The target is an archaeal peroxide stress response regulator, a transcriptional regulator of the Fur family.

Target sequence: MISSENLESSIINTFRNSGYRATPQRIAISKYVLSSRQHPTAQRAYLEVKKEHPTVSLATIYTTIKILKDSGLILELNMPRGQTRFDPNIEPHAHLLCLKCGSIRDWMDPIMPELIARVSDEANFTVIGSSLDLKGICERCEKRGESPAKGQSQASRAEASQ

Starting nanobody, numbered sequentially along its chain: EVQLVESGGGVVQPGRSLRLSCAASGFTIKHYGMHWVRQAPGKGLEWIGNIFANGVTFSNPSLKSLVTISRDDSTNTLYLQMNSLRAEDTAIYYCARGFYYIAGSRPYFDYWGKGTLVTVSS

Backbone model:
Amino acid sequence: MISSENLESSIINTFRNSGYRATPQRIAISKYVLSSRQHPTAQRAYLEVKKEHPTVSLATIYTTIKILKDSGLILELNMPRGQTRFDPNIEPHAHLLCLKCGSIRDWMDPIMPELIARVSDEANFTVIGSSLDLKGICERCEKRGESPAKGQSQASRAEASQ
Amino acid sequence: EVQLVESGGGVVQPGRSLRLSCAASGFTIKHYGMHWVRQAPGKGLEWIGNIFANGVTFSNPSLKSLVTISRDDSTNTLYLQMNSLRAEDTAIYYCARGFYYIAGSRPYFDYWGKGTLVTVSS
């Protein structure tokens, strides 16, 4: 089980094996990006890391992200609009992209690596990367389009009491 | 049917090295995250390390016995190399298929091997 301590050690080893110093700023950036479930932008990473490292520059954010990407620890997401987002989930999976609100949700399903394996075998093709973006409308946006928000407000209040 | 079969365990003297194998069948190992986990007598599960589908590896830093994880895609086999073994490395060693979606988060294991016993004693 990868813990926060195990993640930091792996980050340090990655930088050193790549010929870079594992500075406190680089470690902090990497911990944020690699543990985020929000598909952050470089700007979001900058704002979050600056809370603990006020001297961090945006240039340091970008160079650190490049090292992580070149090391195979993160992926870039192709967004229809807006800033590039980064994905620490490097296993095969799908993204559910809501066209109304712009939300991104990971969908983990073993069919993804199974499909890749079948394609590789049947096509005699070495797969080195995959991406599946499912564009649609999320449940929240569909309910907003079907009825007034009063039922949604009551449901939200009930969920918040948990 | 997905199966994971560990081998290479046994009795080994302290200070020696040992290489464990995990033969996978029913799936193609290189498309999944693969893990080594161990359980010492009377203790909980301890994660040793993993190899991601893209070949990147992580290891548990508290296991300073110089563990190395690798795989051979042509034989569909996962390996664990352990060096400078000590008595506290006595455990049942398992391989497991993981399904990570965020590096640094807890892995989800959907298949496990039956384990291979490693005993380090003089």
């Amino acid at each position: 089980m990868i813990s926060s301590e195990n993640l930091e050690s792996s980050i340090i080893n990655t930088f050193r094996n790549s010929g870079y110093r594992a500075t406190p700023q680089r470690i902090a950036i990497s911990k944020y990006v690699l543990s985020s479930r929000q598909h952050p932008t470089a700007q979001r990473a900058y704002l979050e890391v600056k809370k603990e490292h006020p001297t961090v520059s945006l240039a340091t954010i970008y160079t650190t992200i490049k090292i992580l990407k070149d090391s195979g620890l993160i992926l870039e997401l192709n967004m229809p609009r807006g800033q590039t987002r980064f994905d620490p989930n490097i296993e095969p999976h799908a993204h559910l992209l809501c066209l109304k609100c712009g939300s991104i949700r990971d969908w983990m399903d073993p069919i993804m690596p199974e499909l890749i394996a079948r394609v590789s075998d049947e096509a005699n093709f070495t797969v080195i990367g995959s991406s599946l973006d499912l564009k649609g409308i999320c449940e929240r946006c569909e309910k907003r389009g079907e009825s007034p928000a009063k039922g949604q407000s009551q449901a939200s209040r009930a969920e918040a009491s948990q | 049917e997905v199966q994971l079969v560990e081998s290479g365990g046994g009795v080994v003297q302290p200070g020696r090295s040992l290489r464990l194998s995990c033969a996978a069948s029913g799936f193609t190992i290189k498309h999944y995250g693969m893990h080594w986990v161990r359980q010492a007598p009377g203790k909980g599960l301890e994660w040793i390390g993993n190899i991601f589908a893209n070949g990147v590896t992580f290891s548990n830093p508290s296991l300073k016995s110089l563990v190395t994880i690798s795989r051979d895609d042509s034989t569909n086999t996962l390996y664990l190399q352990m060096n400078s073994l000590r008595a506290e490395d006595t455990a049942i060693y398992y391989c497991a298929r993981g399904f990570y979606y965020i590096a640094g988060s807890r892995p989800y294991f959907d298949y496990w091997g039956k384990g291979t016993l490693v005993t380090v004693s003089s």

Every structure and change in binding here is a prediction, not a measurement.

The first round makes the replacement Y32F in the nanobody's CDR1, where the tyrosine rests against target P113. It comes out ahead in the prediction and becomes the parent, the design to build on and beat. F32 also reaches target E114, which gains a salt bridge to binder R97. Shedding the hydroxyl may let the ring settle closer to this target helix.

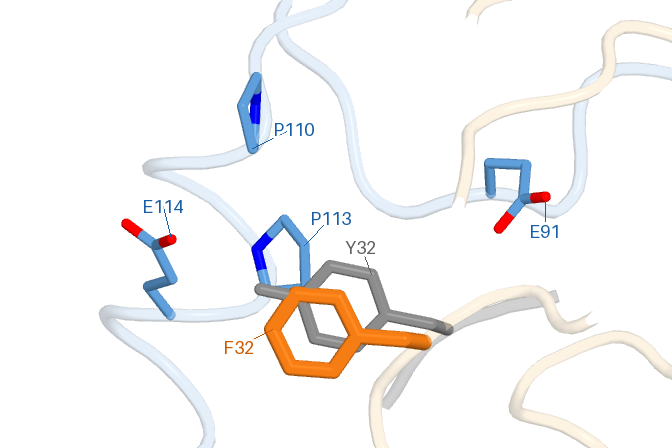
Y32F beside target P113 and E114, with the old side chain in gray, the new in orange and target residues in blue. Dashes in these pictures mark polar contacts in a single prediction; the text goes by what most predictions agree on, which may be fewer bonds.

F58I changes a CDR2 ring that lies against target I2, S10 and L73. It is predicted to be damaging. Isoleucine only grazes S10, probably lacking the reach to span this partly hydrophobic patch.

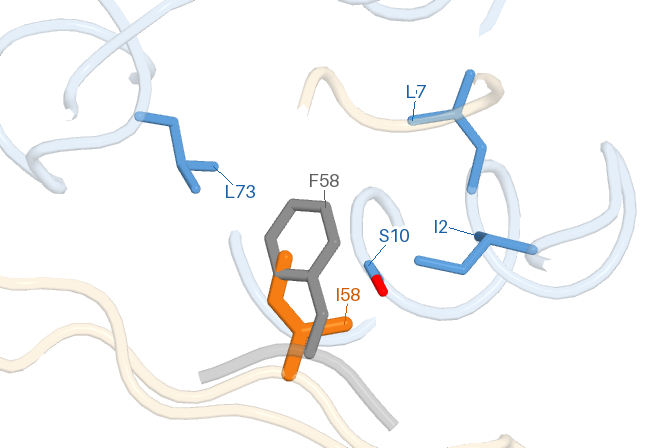
F58I with target I2, S10 and L73.

F32K+N54S+F58Q replaces both of those rings, along with a CDR2 asparagine that hydrogen-bonds to the backbone of target G72. The variant comes out far behind in the prediction, with no reliable binding pose. Trading rings for polar side chains plausibly costs packing, though the blame cannot be divided.

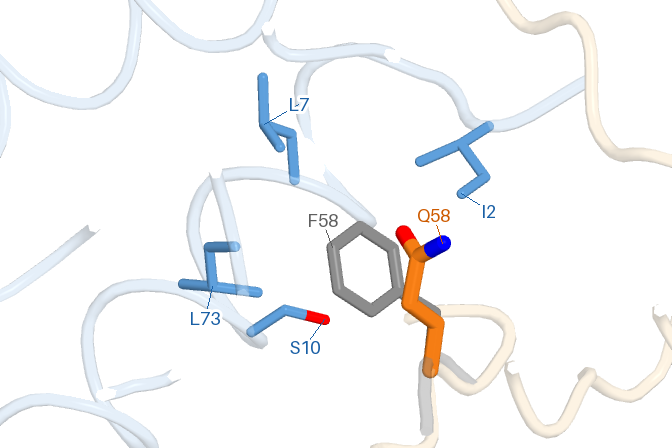
F58Q, laid onto the parent's pose, near target I2, S10 and L73.

F58I+F99V+Y100W extends into CDR3. Binder F99 contacts target E91, M108, D109, P110 and P113, while binder Y100 touches target M1 and hydrogen-bonds to I2 and E91. The combination is predicted to be severely damaging, and no dependable pose emerges. F58I already hurts alone, and shrinking F99 may compound the loss.

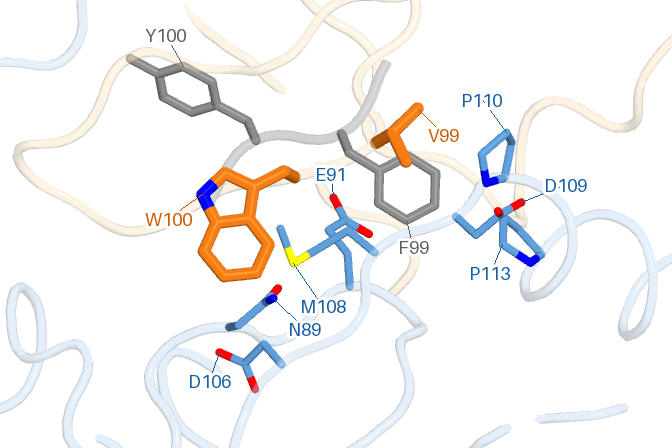
F99V+Y100W with target E91, M108, P110 and P113.

F32I puts a branched side chain where the ring meets target P113 and E114. It falls behind the parent in the prediction. Isoleucine keeps only P113, and binder R97 loses its salt bridge to E114, suggesting that hydrophobicity alone is not enough here.

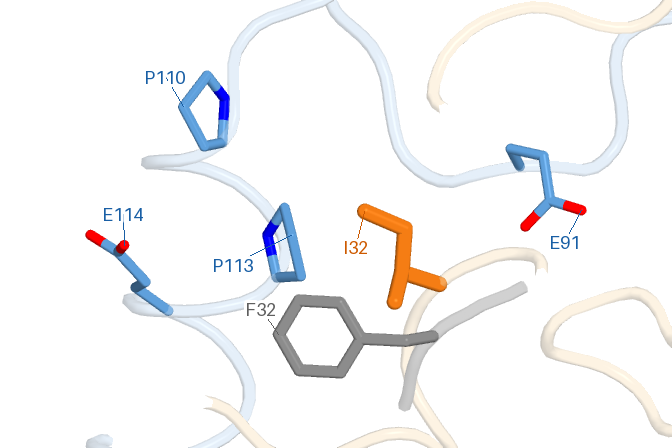
F32I beside target P113 and E114.

T28R+F32Y+S59Y restores the tyrosine by target P113 and alters binder T28 and S59, which brush target D121 and N6, respectively. The set is predicted to be damaging. R28 still only grazes D121, Y59 has no stable contact, and Y32 loses target E114. The returning hydroxyl is a likely contributor, given the first round.

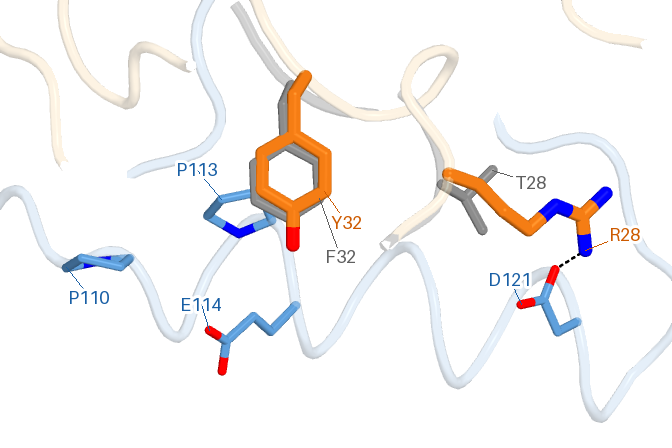
F32Y+T28R with target P113, E114 and D121.

F32K+V56F+R97Y changes both binder residues that engage target E114, plus a CDR2 valine nestled against target G72 and L73. The prediction puts it far behind, without a trustworthy pose. The removed ring, the removed salt bridge and the added bulk at binder position 56 could each contribute.

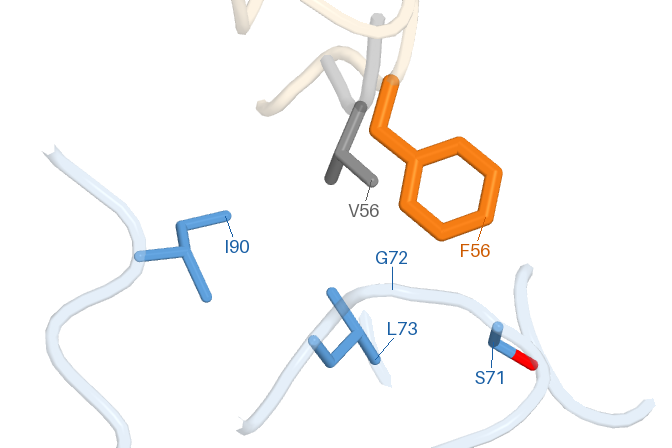
V56F, laid onto the parent's pose, near target G72 and L73.

V56W changes only that valine beside target G72 and L73. It is predicted to be highly damaging, and the nanobody cannot be placed with confidence. Tryptophan is probably too large to fit against this target loop.

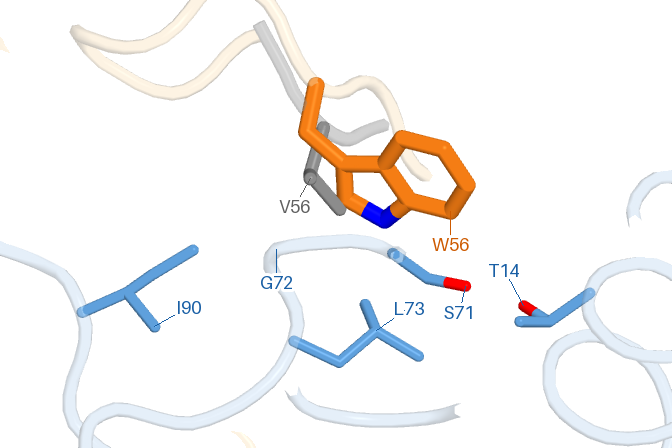
V56W with target S71, G72, L73 and I90.

S59N replaces the CDR2 serine that skims target N6. It is predicted to be tolerated, and the parent stays. Asparagine finds no lasting partner, as might be expected at the edge of an interface.

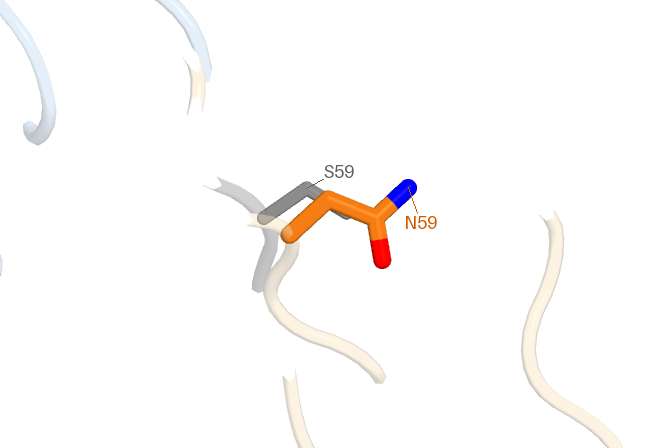
S59N, with no target residue near enough to draw.

A103G removes a CDR3 methyl group where the binder leans on target S35. It comes out level in the prediction and is not kept. Glycine only brushes target L34, S35 and R37, so the alanine's packing seems to add little.

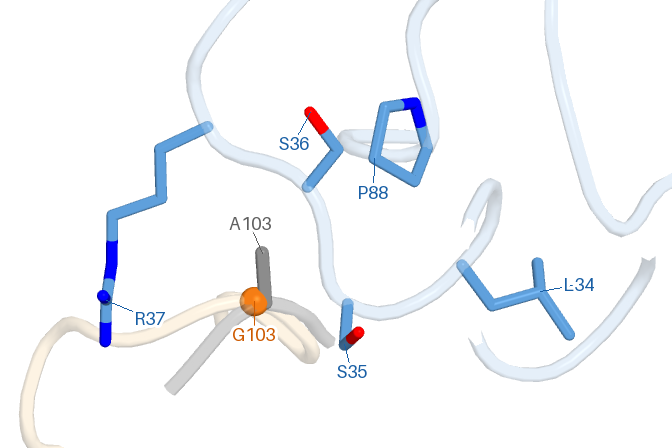
A103G beside target L34, S35 and R37.

Y100F removes the hydroxyl that bonds to the backbone of target I2. This is predicted to be tolerated, leaving the parent unchanged. That bond and the contact with target M1 disappear, but the ring still meets I2 and the backbone still bonds to target E91, which apparently suffices.

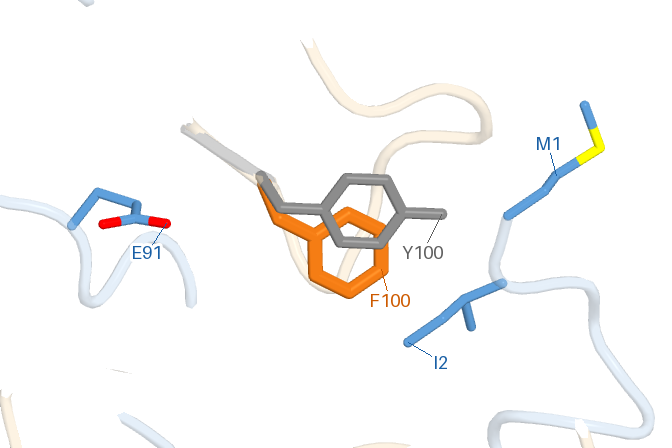
Y100F with target M1, I2 and E91.

S105G trims a CDR3 serine in glancing contact with target R37. The replacement is predicted to be advantageous and enters the parent. Glycine touches R37 just as lightly, while binder Y101 trades target P88 for M108. Extra backbone freedom may help the loop settle, since the glycine's own contacts do not explain the gain.

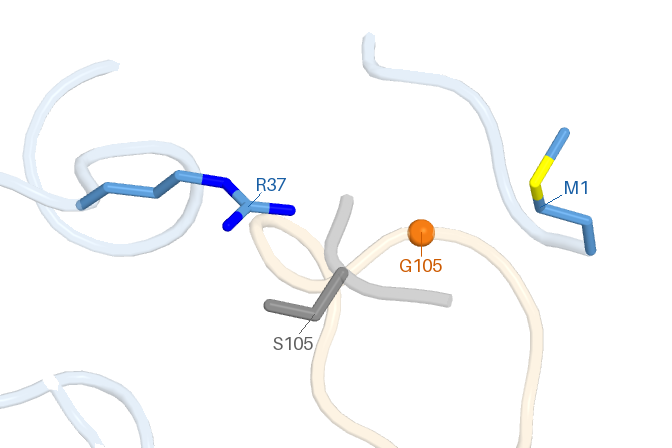
S105G near target M1 and R37.

S59Y+Y101L+G104T comes next. In the parent, S59 has no stable contact, Y101 touches target N89 and M108 and hydrogen-bonds to target D106, and G104 bonds through its backbone to target R37. The trio comes out ahead in the prediction and is carried forward. Y59 grazes target N6, L101 keeps M108, T104 rests against R37, and binder I102 gains target L34 and I90. Better hydrophobic packing may outweigh the lost hydrogen bonds, but no single replacement can take the credit.

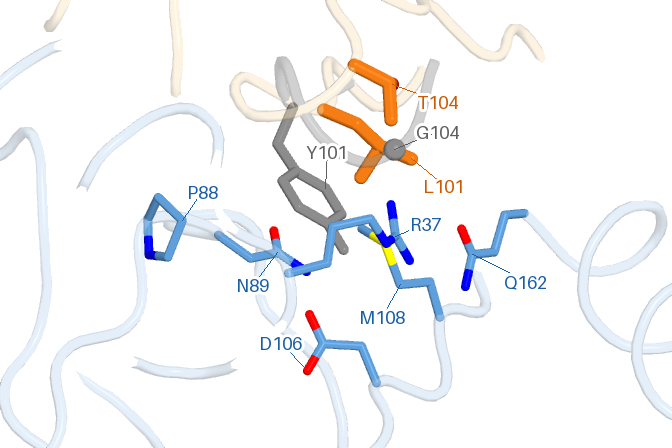
Y101L+G104T with target R37, N89, D106 and M108.

V56I slightly enlarges the valine, which now touches just target G72. The prediction is a tie, so valine stays. Isoleucine adds target L73, suggesting room for an extra carbon but little reward for it.

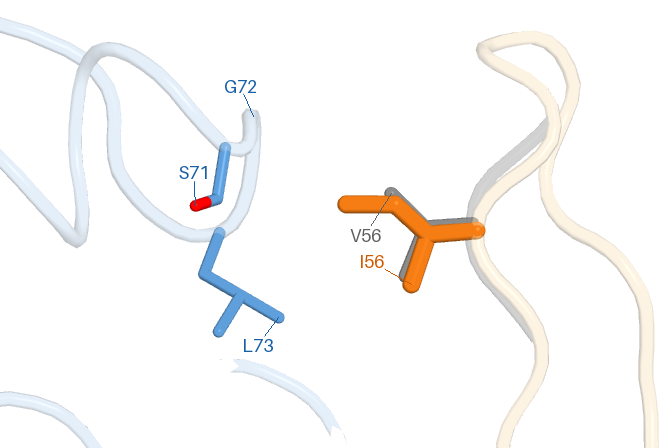
V56I beside target S71, G72 and L73.

N54T+F58H+G105A alters the asparagine bonded to target G72, the ring on target S10 and L73, and the glycine now skimming target I2. It is predicted to be strongly damaging. T54 loses the hydrogen bond, H58 rests on I2 instead, and A105 meets target M1 and I2. A loosened CDR2 grip is a plausible cause.

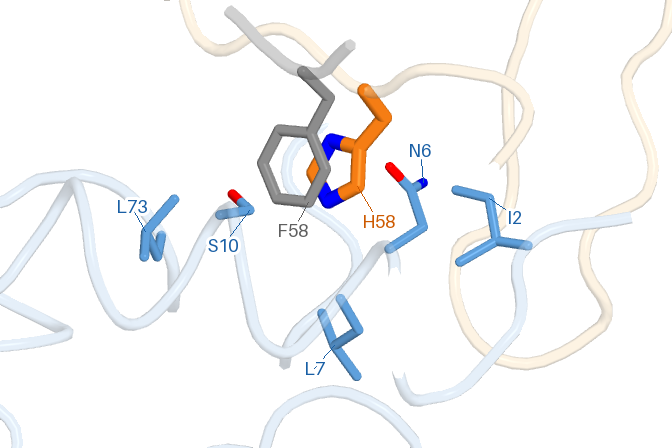
F58H with target I2, S10 and L73.

F99L+L101I+G105A changes that same glycine, the ring spanning target E91 and M108 to P110 as well as P113, and the leucine on M108. It comes out far behind in the prediction. The pose shifts, the new residues make only faint contact, and binder R97 loses its salt bridge. F99 may be an anchor, although it is never replaced alone.

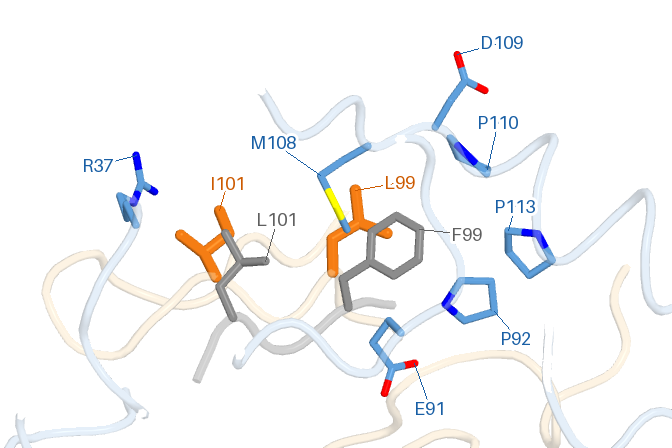
F99L+L101I with target R37, E91, M108 and P113.

T28H swaps the CDR1 threonine that lightly touches target D121. It is predicted to be tolerated and is not adopted. Histidine makes the same slight contact, so this position is probably peripheral.

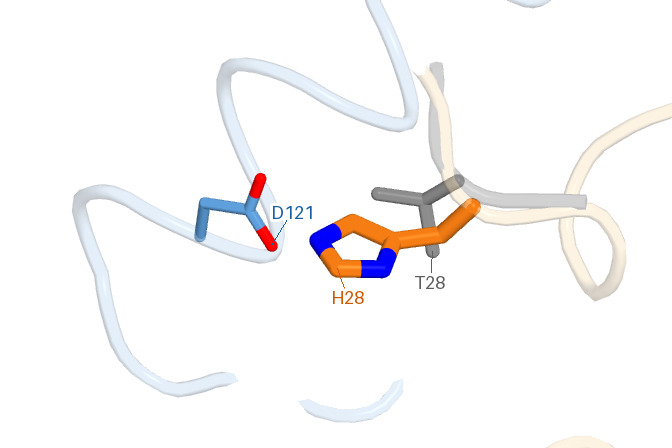
T28H near target D121.

I29L+F52Y+R106A changes a CDR1 residue without stable target contact, a CDR2 ring against target I90 and E91, and a CDR3 arginine grazing target I2. Together they are predicted to be very damaging. Y52 keeps its partners, L29 and A106 have no firm ones, and binder I102 loses I90. These modest changes do not explain so large a drop.

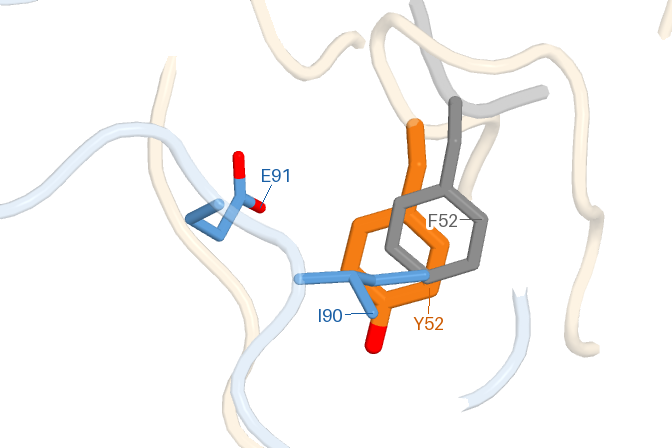
F52Y beside target I90 and E91.

The best design carries Y32F+S59Y+Y101L+G104T+S105G and comes out far ahead of the start in the prediction, with a confidently modelled interface.

Its sequence: EVQLVESGGGVVQPGRSLRLSCAASGFTIKHFGMHWVRQAPGKGLEWIGNIFANGVTFYNPSLKSLVTISRDDSTNTLYLQMNSLRAEDTAIYYCARGFYLIATGRPYFDYWGKGTLVTVSS

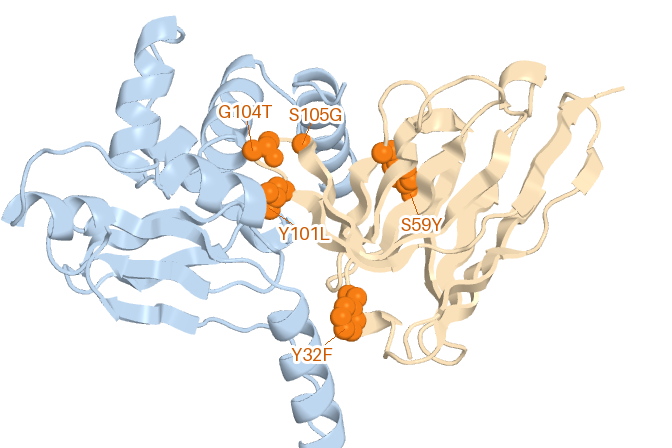
The final complex, with the target in pale blue, the binder in pale orange and side chains that differ from the start as orange spheres.

Against this target, the predictions favor well-placed rings. Phenylalanine beats tyrosine and isoleucine at binder position 32, where it meets target P113 and E114 alongside the salt bridge from binder R97. It also beats isoleucine at 58, against target S10 and L73. Binder F99, F52 and the hydrogen-bonding N54 look worth keeping too, though their evidence, like that for R97, comes from combined replacements.

In CDR3, the predictions favor glycine at 105, and L101 and T104 against target M108 and R37 when introduced together with Y59. Binder position 56 suits a compact hydrophobe such as valine or isoleucine, while 28, 59, 100 and 103 accept the single replacements tried. The changes to avoid are bulky aromatics at 56 and smaller or more polar substitutes for the interface phenylalanines.